# Swapping residues in an antibody against a ferredoxin-type protein

The target is a 2Fe-2S ferredoxin-type domain-containing protein from Prymnesiophyceae.

Target sequence: MNWFANAFANDDTLGARDNAGLTKEKTKRTITWKSSSGKTKQSTVVPGQKLRDVARAAGIPIKYSCNEGTCKTCQVKMGGGMVKVCVGKVPDKDVTIVYK

Starting antibody Fv, numbered sequentially along each chain: VH: QVQLVQSGAEVKKPGASVKLSCKASGYTFTSLDIHWVRQAPGQSLEWLGWINPNSGGTQYSQKFQDRVTITRDTSARTSYMELSSLRSGDTAVYFCARAPSGPEAIGLAYWGKGTLVTVSS VL: DIQMTQSPDSLAVSLGERATINCKSSQSLSTGDDDINLLAWYQQKPGQPPKVLIYWGSKRASGVPDRFSASGSGTDFTLTISSLQAADVAVYYCHQDLTDVETFGQGTKVEIK

Co-folded model of the target and the binder:
Amino acid sequence: MNWFANAFANDDTLGARDNAGLTKEKTKRTITWKSSSGKTKQSTVVPGQKLRDVARAAGIPIKYSCNEGTCKTCQVKMGGGMVKVCVGKVPDKDVTIVYK
Amino acid sequence: QVQLVQSGAEVKKPGASVKLSCKASGYTFTSLDIHWVRQAPGQSLEWLGWINPNSGGTQYSQKFQDRVTITRDTSARTSYMELSSLRSGDTAVYFCARAPSGPEAIGLAYWGKGTLVTVSS
Amino acid sequence: DIQMTQSPDSLAVSLGERATINCKSSQSLSTGDDDINLLAWYQQKPGQPPKVLIYWGSKRASGVPDRFSASGSGTDFTLTISSLQAADVAVYYCHQDLTDVETFGQGTKVEIK
């Protein structure tokens, strides 16, 4: 498709679907990924997805070591607390995640 | 629909400043960074900086950090880019852009049409 | 700032032949353990804003023809047009967004020979 005929895309979520239809009845949530300098990236996600998978898809450079939640290498701030991306799951709410 | 509408062309003399605008619609303005990118005629794209419209925080290219200021007015859903101490090498089209919100990091998918700034004596 | 250097600066290729563009970064663009490179390729035609062709170093954006492919990791990346068509005459840019300060390469102009 020649996007030039439309100066801007109509769909703000590339590759995503609205929550209409079958397997899409799950509530979609938004993660705002914020770097230490305040740069943002935004992901459309589903509660229960692995945080590691959604961080990878959003292009967030998380470092990993143990992958079992026993170290702090993958630790990030989510809401008012800390979570370990290697074992964490997307919560059923919109959140901001601050990573290093 | 996501739209980034940019202000009209500007003609400036060396030593002046220019302030360009980029009005966003079709999405929640405070949810995603606005990027500013320029391109001199026949030349490369140059990234200038971004602004987080929620906090007002910015990051700039090292090349431009002494002369560029990016701001926003959340009630107007508008970002502004000001370039000071203009010189003939600043003649360029200035774009605003943003990434889409989605499951994958795809890059800057939404662009304004650009604003031509001409700096001539 | 990460430096992004493309080669060549310009390239003339006959219709139906292969065009190859290289991009080198001054630092690795790998996200590490997840094997994603935060390198994108943009196509820009005259009078138009740039358009994303490739992201993550190698994945085609929706609607991009199969003749476009990309490879590489770390600091060295390649965009290939397997069979050049007239519609592919454009300037191609690599771009990184691994760091908070983002950078474009200087561009490679592709023309028909």
């Amino acid at each position: 498709m020649n996007w030039f005929a439309n100066a801007f895309a109509n769909d703000d979520t590339l590759g995503a679907r609205d929550n209409a239809g079958l397997t899409k009845e799950k509530t979609k949530r938004t993660i705002t990924w914020k770097s230490s300098s305040g740069k943002t990236k935004q992901s459309t996600v589903v509660p229960g997805q692995k945080l590691r998978d959604v961080a990878r898809a959003a292009g967030i450079p998380i470092k990993y070591s143990c992958n079992e939640g026993t170290c702090k290498t993958c630790q990030v701030k989510m809401g008012g607390g800390m979570v370990k991306v290697c074992v964490g799951k997307v919560p059923d709410k919109d959140v901001t995640i601050v990573y290093k | 629909q996501v739209q980034l509408v940019q202000s009209g062309a500007e003609v400036k003399k060396p030593g002046a400043s220019v302030k360009l605008s980029c009005k966003a619609s079709g999405y929640t303005f405070t949810s995603l960074d606005i990027h500013w990118v320029r391109q001199a005629p026949g030349q490369s794209l140059e990234w200038l900086g971004w602004i987080n419209p929620n906090s007002g925080g910015t990051q700039y290219s090292q090349k431009f950090q002494d002369r560029v200021t990016i701001t926003r007015d959340t009630s107007a859903r508008t970002s502004y880019m000001e370039l000071s101490s203009l010189r003939s090498g600043d003649t360029a089209v200035y774009f605003c852009a943003r990434a889409p919100s989605g499951p994958e990091a795809i890059g800057l998918a939404y662009w304004g049409k650009g604003t031509l700034v001409t700096v001539s004596s | 700032d990460i430096q992004m250097t493309q080669s060549p600066d310009s390239l003339a290729v006959s219709l139906g032949e292969r065009a190859t563009i290289n991009c080198k970064s001054s630092q690795s663009l790998s996200t590490g353990d997840d094997d994603i490179n935060l390198l994108a390729w943009y196509q820009q035609k005259p009078g138009q804003p740039p358009k994303v062709l490739i992201y993550w170093g190698s994945k085609r954006a929706s609607g991009v023809p199969d003749r476009f492919s990309a490879s590489g990791s770390g600091t060295d990346f390649t965009l290939t047009i397997s069979s050049l068509q007239a519609a592919d005459v454009a300037v191609y840019y690599c771009h990184q967004d691994l760091t908070d300060v983002e950078t474009f390469g200087q561009g490679t102009k592709v023309e028909i020979k």

All structures and outcomes below are a structural model's predictions, plausible but unverified by experiment.

## 1. Heavy-chain L32M, light-chain D33H

Problem: True or false: compared with the template (the best design so far, initially the start), heavy-chain L32M with light-chain D33H changes predicted binding very little.

Solution: True. In CDR-H1, methionine rests against target Q42 as leucine does. In CDR-L1, histidine trades a hydrogen bond to target Y64's backbone for one to I60's and packs more widely, but light-chain D34 loses its salt bridge to target R52. These changes may cancel, and neither swap is kept.

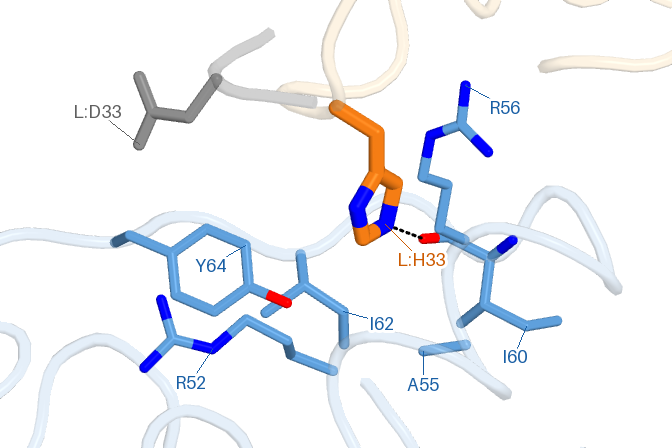
Light-chain D33H, old side chain gray and new orange, with target residues including R56, I60 and Y64 in blue. Here and below, any dashes link polar atoms that lie close in one sampled model; some don't hold up in repeat predictions, and the text doesn't count them.

## 2. Light-chain D34E and I36E

Problem: Imagine the template with light-chain D34E and I36E. How would its affinity compare?

Solution: Predicted affinity is lower. Both original CDR-L1 residues touch target R56, and D34 pairs with target R52. The mutant cannot be placed reliably, so which glutamate costs more is unclear.

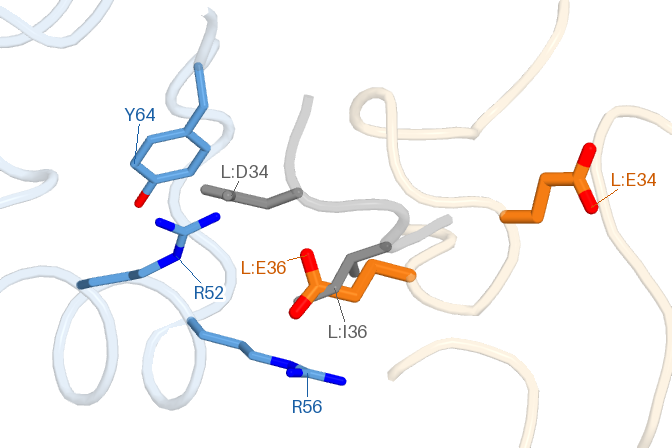
Light-chain D34E and I36E beside target R52, R56 and Y64.

## 3. Heavy-chain S31T, light-chain E102I

Problem: Would you call heavy-chain S31T with light-chain E102I a gain or a loss?

Solution: Seemingly a large loss in predicted binding. S31 in CDR-H1 only grazes target T40 and Q42, whereas E102 in CDR-L3 forms a salt bridge with target K39. Removing that charge is a plausible cause, but the swaps come together and the resulting pose is uncertain.

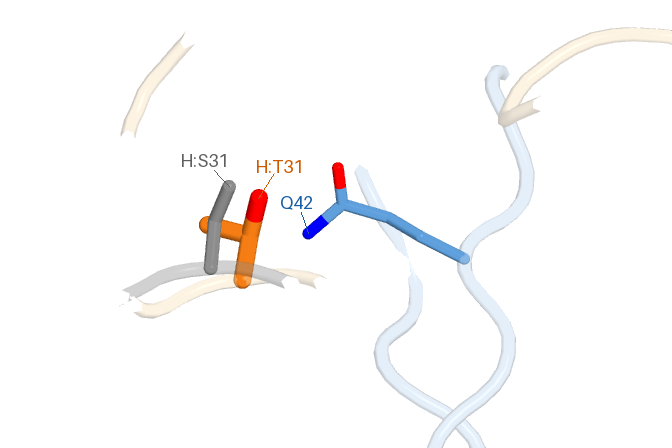
Heavy-chain S31T overlaid on the template's pose near target Q42.

## 4. Light-chain L98I

Problem: True or false: light-chain L98I changes predicted binding very little.

Solution: True, and the template stays. Leucine in CDR-L3 leans on target P61, while isomeric isoleucine finds no lasting contact. Light-chain K51 and D100 also stop packing against target W3 and K39, respectively. These contacts appear to contribute little.

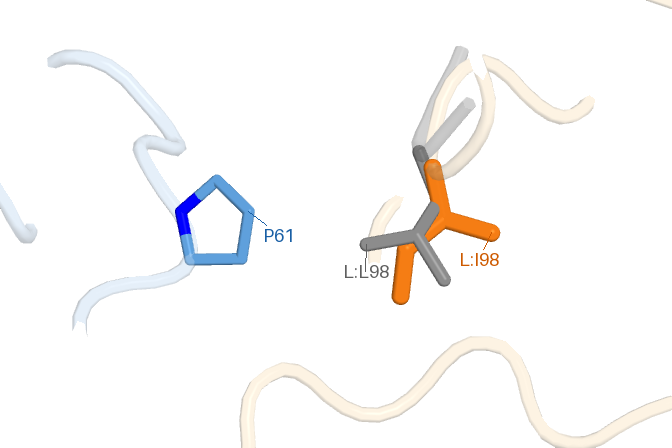
Light-chain L98I beside target P61.

## 5. Heavy-chain D33G and P100R

Problem: Picture a mutant differing only by heavy-chain D33G and P100R. How would its affinity compare?

Solution: Modelled affinity is far lower, and no dependable pose emerges. D33 in CDR-H1 hydrogen-bonds to target T40 through both backbone and side chain, while P100 in CDR-H3 brushes target L14 and Q42. Glycine removes a bonding group, and arginine replaces a rigid ring with a long, charged chain. Either could hurt.

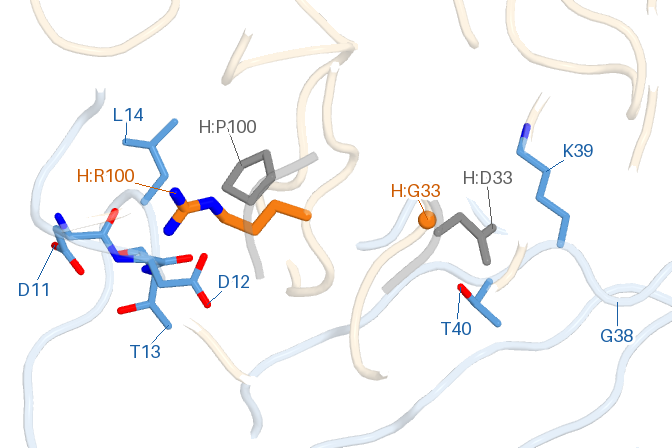
Heavy-chain D33G and P100R overlaid on the template's pose near target L14, K39 and T40.

## 6. Heavy-chain Y110F

Problem: In your view, is heavy-chain Y110F a gain or a loss?

Solution: The prediction is a wash, so tyrosine stays. This CDR-H3 ring still lies against target A9, but without its hydroxyl it cannot bond to target D11's backbone. That bond seems dispensable.

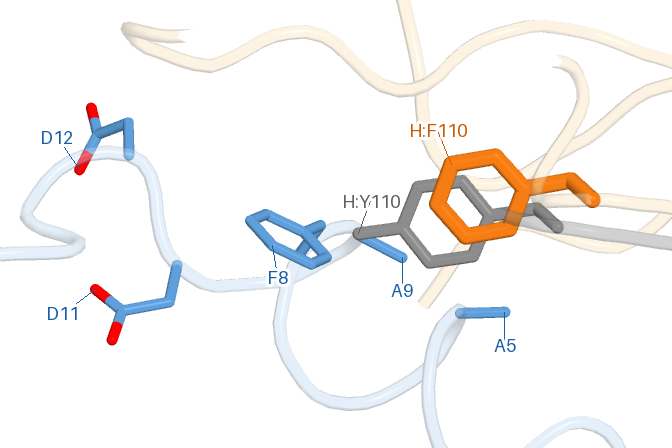
Heavy-chain Y110F near target F8, A9 and D11.

## 7. Heavy-chain S101I, light-chain D97N

Problem: True or false: heavy-chain S101I with light-chain D97N hardly alters predicted binding.

Solution: False; predicted binding deteriorates sharply. S101 in CDR-H3 hydrogen-bonds to target Q42, and D97 in CDR-L3 forms a salt bridge with target K41. The swaps remove a hydroxyl and a charge. Both may matter, though the mutant's pose is unresolved.

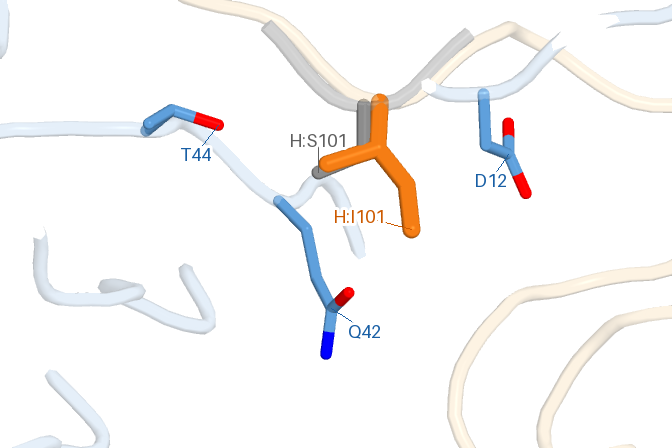
Heavy-chain S101I near target D12, Q42 and T44.

## 8. Heavy-chain R98I

Problem: Suppose the only swap is heavy-chain R98I. How would affinity compare?

Solution: It is predicted to be lower, with no trustworthy pose. R98, at the base of CDR-H3, forms a salt bridge with target D12. Isoleucine cannot supply that charge and might also support the loop differently.

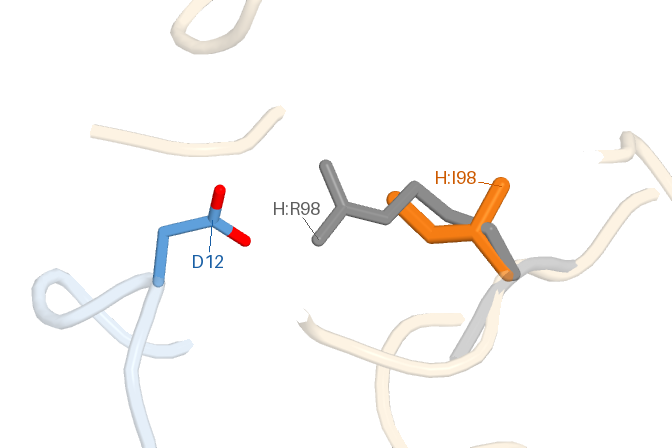
Heavy-chain R98I overlaid on the template's pose near target D12.

## 9. Heavy-chain D33E

Problem: Would you judge heavy-chain D33E a gain or a loss?

Solution: A large predicted loss, with the mutant's placement uncertain. Glutamate keeps the charge but adds a methylene group. This suggests that aspartate's hydrogen bonds to target T40 depend on exact reach, so even a conservative swap can be costly.

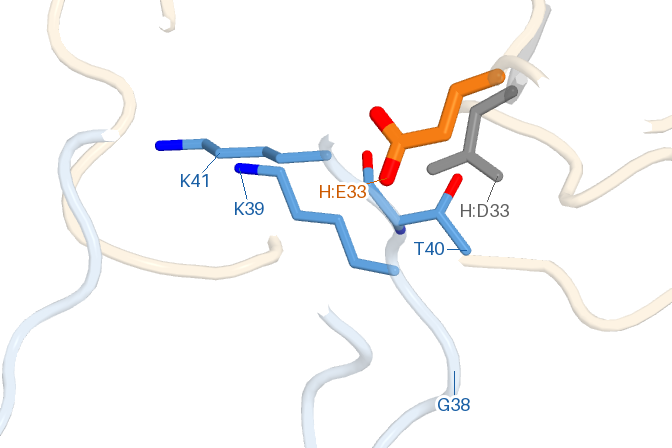
Heavy-chain D33E overlaid on the template's pose near target K39, T40 and K41.

## 10. Heavy-chain W50R

Problem: True or false: heavy-chain W50R leaves predicted binding nearly unchanged.

Solution: False; computed binding deteriorates greatly, and the pose becomes unreliable. The CDR-H2 tryptophan covers target G38 and K39. Arginine gives up that broad ring and would probably bring positive charge close to the lysine.

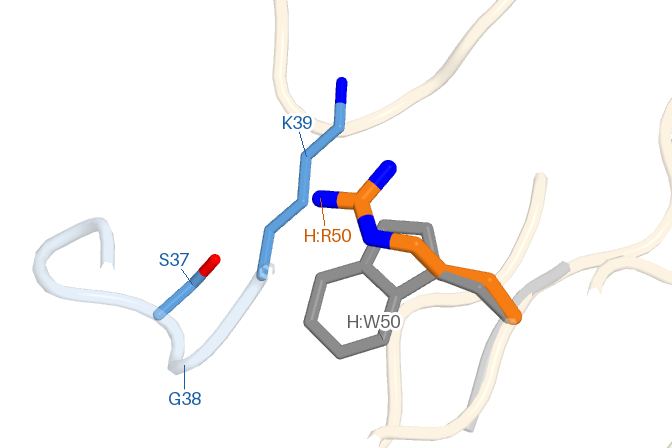
Heavy-chain W50R overlaid on the template's pose near target S37, G38 and K39.

## 11. Heavy-chain E104V

Problem: Imagine the template carrying heavy-chain E104V. How would its affinity compare?

Solution: Expected affinity is lower. This CDR-H3 glutamate only skims target A57, and the mutant has no reliable pose, so the contacts do not explain the result.

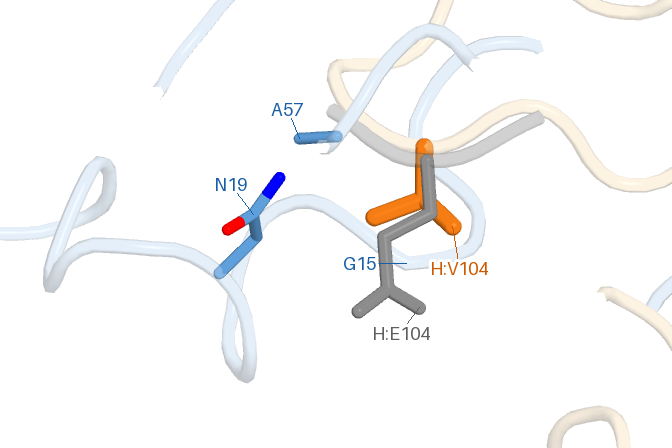
Heavy-chain E104V near target G15, N19 and A57.

## 12. Light-chain T31G and I36S

Problem: Is light-chain T31G with I36S a gain or a loss, in your view?

Solution: Seemingly a gain in predicted binding, and this mutant becomes the template. In CDR-L1, T31's packing against target P61 gives way to a backbone-to-backbone hydrogen bond between G31 and target I62. S36 touches target R56, as isoleucine does. Smaller residues may let the loop settle closer, although neither swap is tested alone.

The pose also shifts. Heavy-chain P100 gains packing against target K41 and a backbone bond with target Q42, while heavy-chain A105 loses its backbone bond with target A57. The salt bridge to target R52 passes from light-chain D34 to D33.

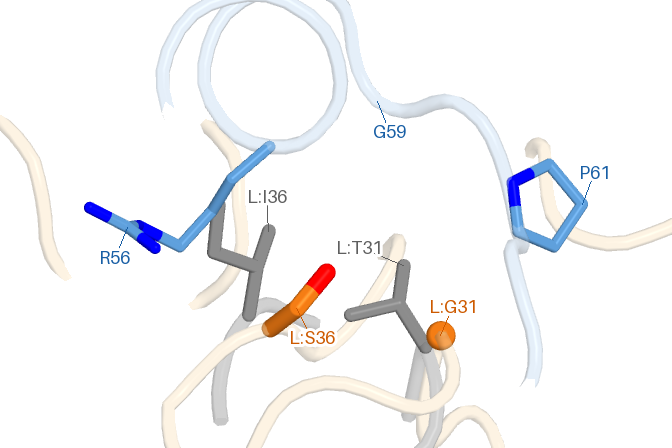
Light-chain T31G and I36S beside target R56, G59 and P61.

## 13. Heavy-chain L32I

Problem: True or false: against the new template, heavy-chain L32I changes predicted binding very little.

Solution: False; modelled binding falls steeply. Leucine nestles against target K41 and Q42, which isoleucine scarcely reaches. The pose moves, and heavy-chain P100 loses its new contacts. Since methionine is tolerated in mutant 1, albeit in the earlier pose, branching next to the backbone may be the trouble.

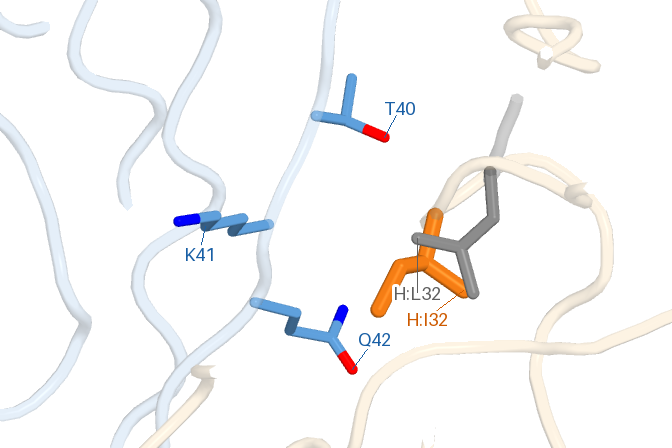
Heavy-chain L32I beside target T40, K41 and Q42.

## 14. Heavy-chain Q59T, light-chain G31V

Problem: Picture the template with heavy-chain Q59T and light-chain G31V. How would its affinity compare?

Solution: Predicted affinity is far lower, with no convincing pose. Q59 in CDR-H2 hardly meets target S37, while light-chain G31 bonds to target I62's backbone. Valine might obstruct that close approach, but Q59T could share the blame.

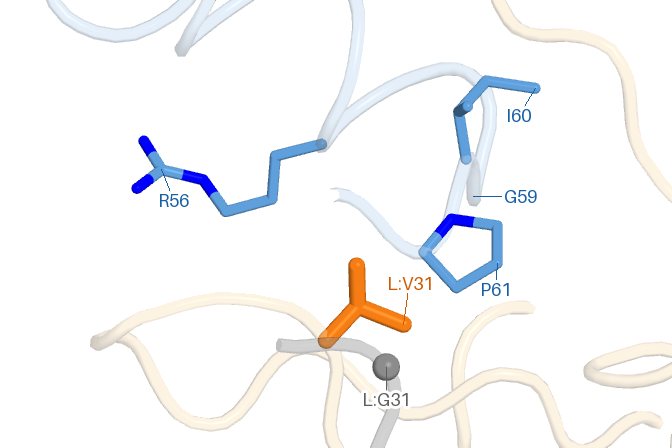
Light-chain G31V near target G59, I60 and P61.

## 15. Light-chain W56N

Problem: Would you expect light-chain W56N to be a gain or a loss?

Solution: A predicted gain, so the swap joins the template. The CDR-L2 tryptophan lies across target A57, A58 and G59 and bonds to A57's backbone. Asparagine bonds to target R56's backbone instead, and light-chain D33 gains packing against target R52. A compact polar group may suit this helix end better than a bulky ring.

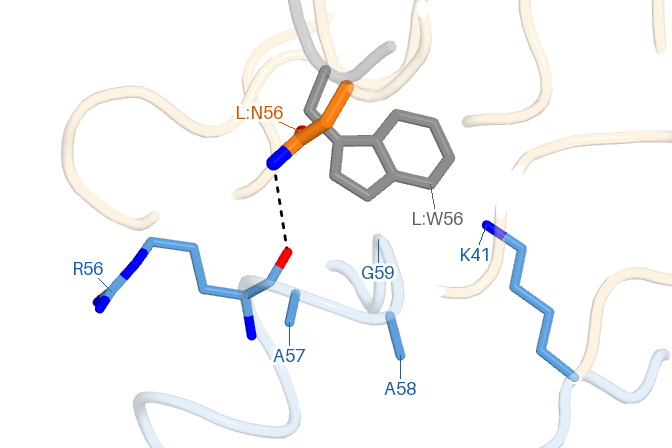
Light-chain W56N beside target R56, A57, A58 and G59.

## 16. Light-chain D33Q

Problem: True or false: light-chain D33Q makes little difference to predicted binding.

Solution: False; predicted binding weakens. Aspartate now forms salt bridges with target R52 and R56. Glutamine keeps the packing and hydrogen-bonds to target Y64 and R52's backbone, apparently without making up for the charge. Histidine may be tolerated in mutant 1 because this position has no salt bridges to lose there.

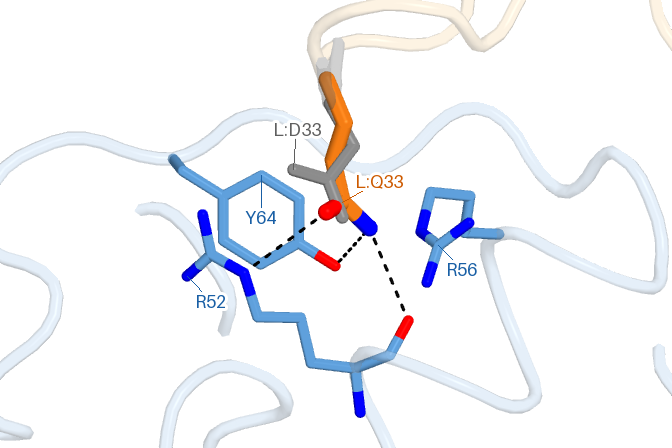
Light-chain D33Q beside target R52, R56 and Y64.

## 17. Heavy-chain S101P and A105G

Problem: Imagine adding heavy-chain S101P and A105G to the template. How would affinity compare?

Solution: Computed affinity is far lower. In CDR-H3, proline loses serine's hydrogen bond to target Q42, and glycine loses alanine's contact with target A58. Heavy-chain G102 also loses its backbone bonds to target Q42 and T44, suggesting that the pair disturbs the loop's shape.

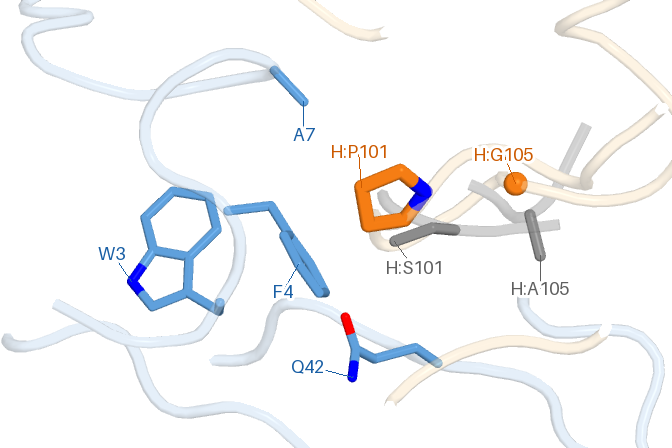
Heavy-chain S101P and A105G, with the template overlaid on the mutant's pose, near target W3, F4, A7 and Q42.

## What the target wants

The best design carries light-chain T31G, I36S and W56N. It is predicted to bind far better than the start, with moderate confidence in its modelled interface.

Final sequence: VH: QVQLVQSGAEVKKPGASVKLSCKASGYTFTSLDIHWVRQAPGQSLEWLGWINPNSGGTQYSQKFQDRVTITRDTSARTSYMELSSLRSGDTAVYFCARAPSGPEAIGLAYWGKGTLVTVSS VL: DIQMTQSPDSLAVSLGERATINCKSSQSLSGGDDDSNLLAWYQQKPGQPPKVLIYNGSKRASGVPDRFSASGSGTDFTLTISSLQAADVAVYYCHQDLTDVETFGQGTKVEIK

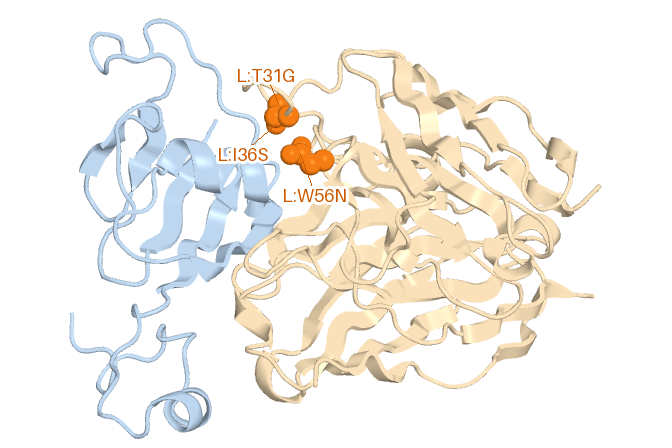
The final complex, target pale blue and binder pale orange, with side chains that differ from the start as orange spheres.

Along the target strand from G38 to T44, the predictions favor a precise heavy-chain fit: leucine at 32, short aspartate at 33, tryptophan at 50, and a P100–S101–G102 stretch offering backbone bonds and a hydroxyl. They also favor keeping acids opposite the target's basic residues, with light-chain E102 facing target K39, light-chain D97 facing target K41, and light-chain D33 facing target R52 and R56. Near the target helix and following loop, they prefer small light-chain residues: G31 and S36 as a pair, and polar N56.

The predictions argue against lengthening heavy-chain D33, putting isoleucine at heavy-chain 32 or arginine at 50, making heavy-chain R98 or E104 hydrophobic, neutralizing those light-chain acids, or disturbing CDR-H3's backbone pairing with the target.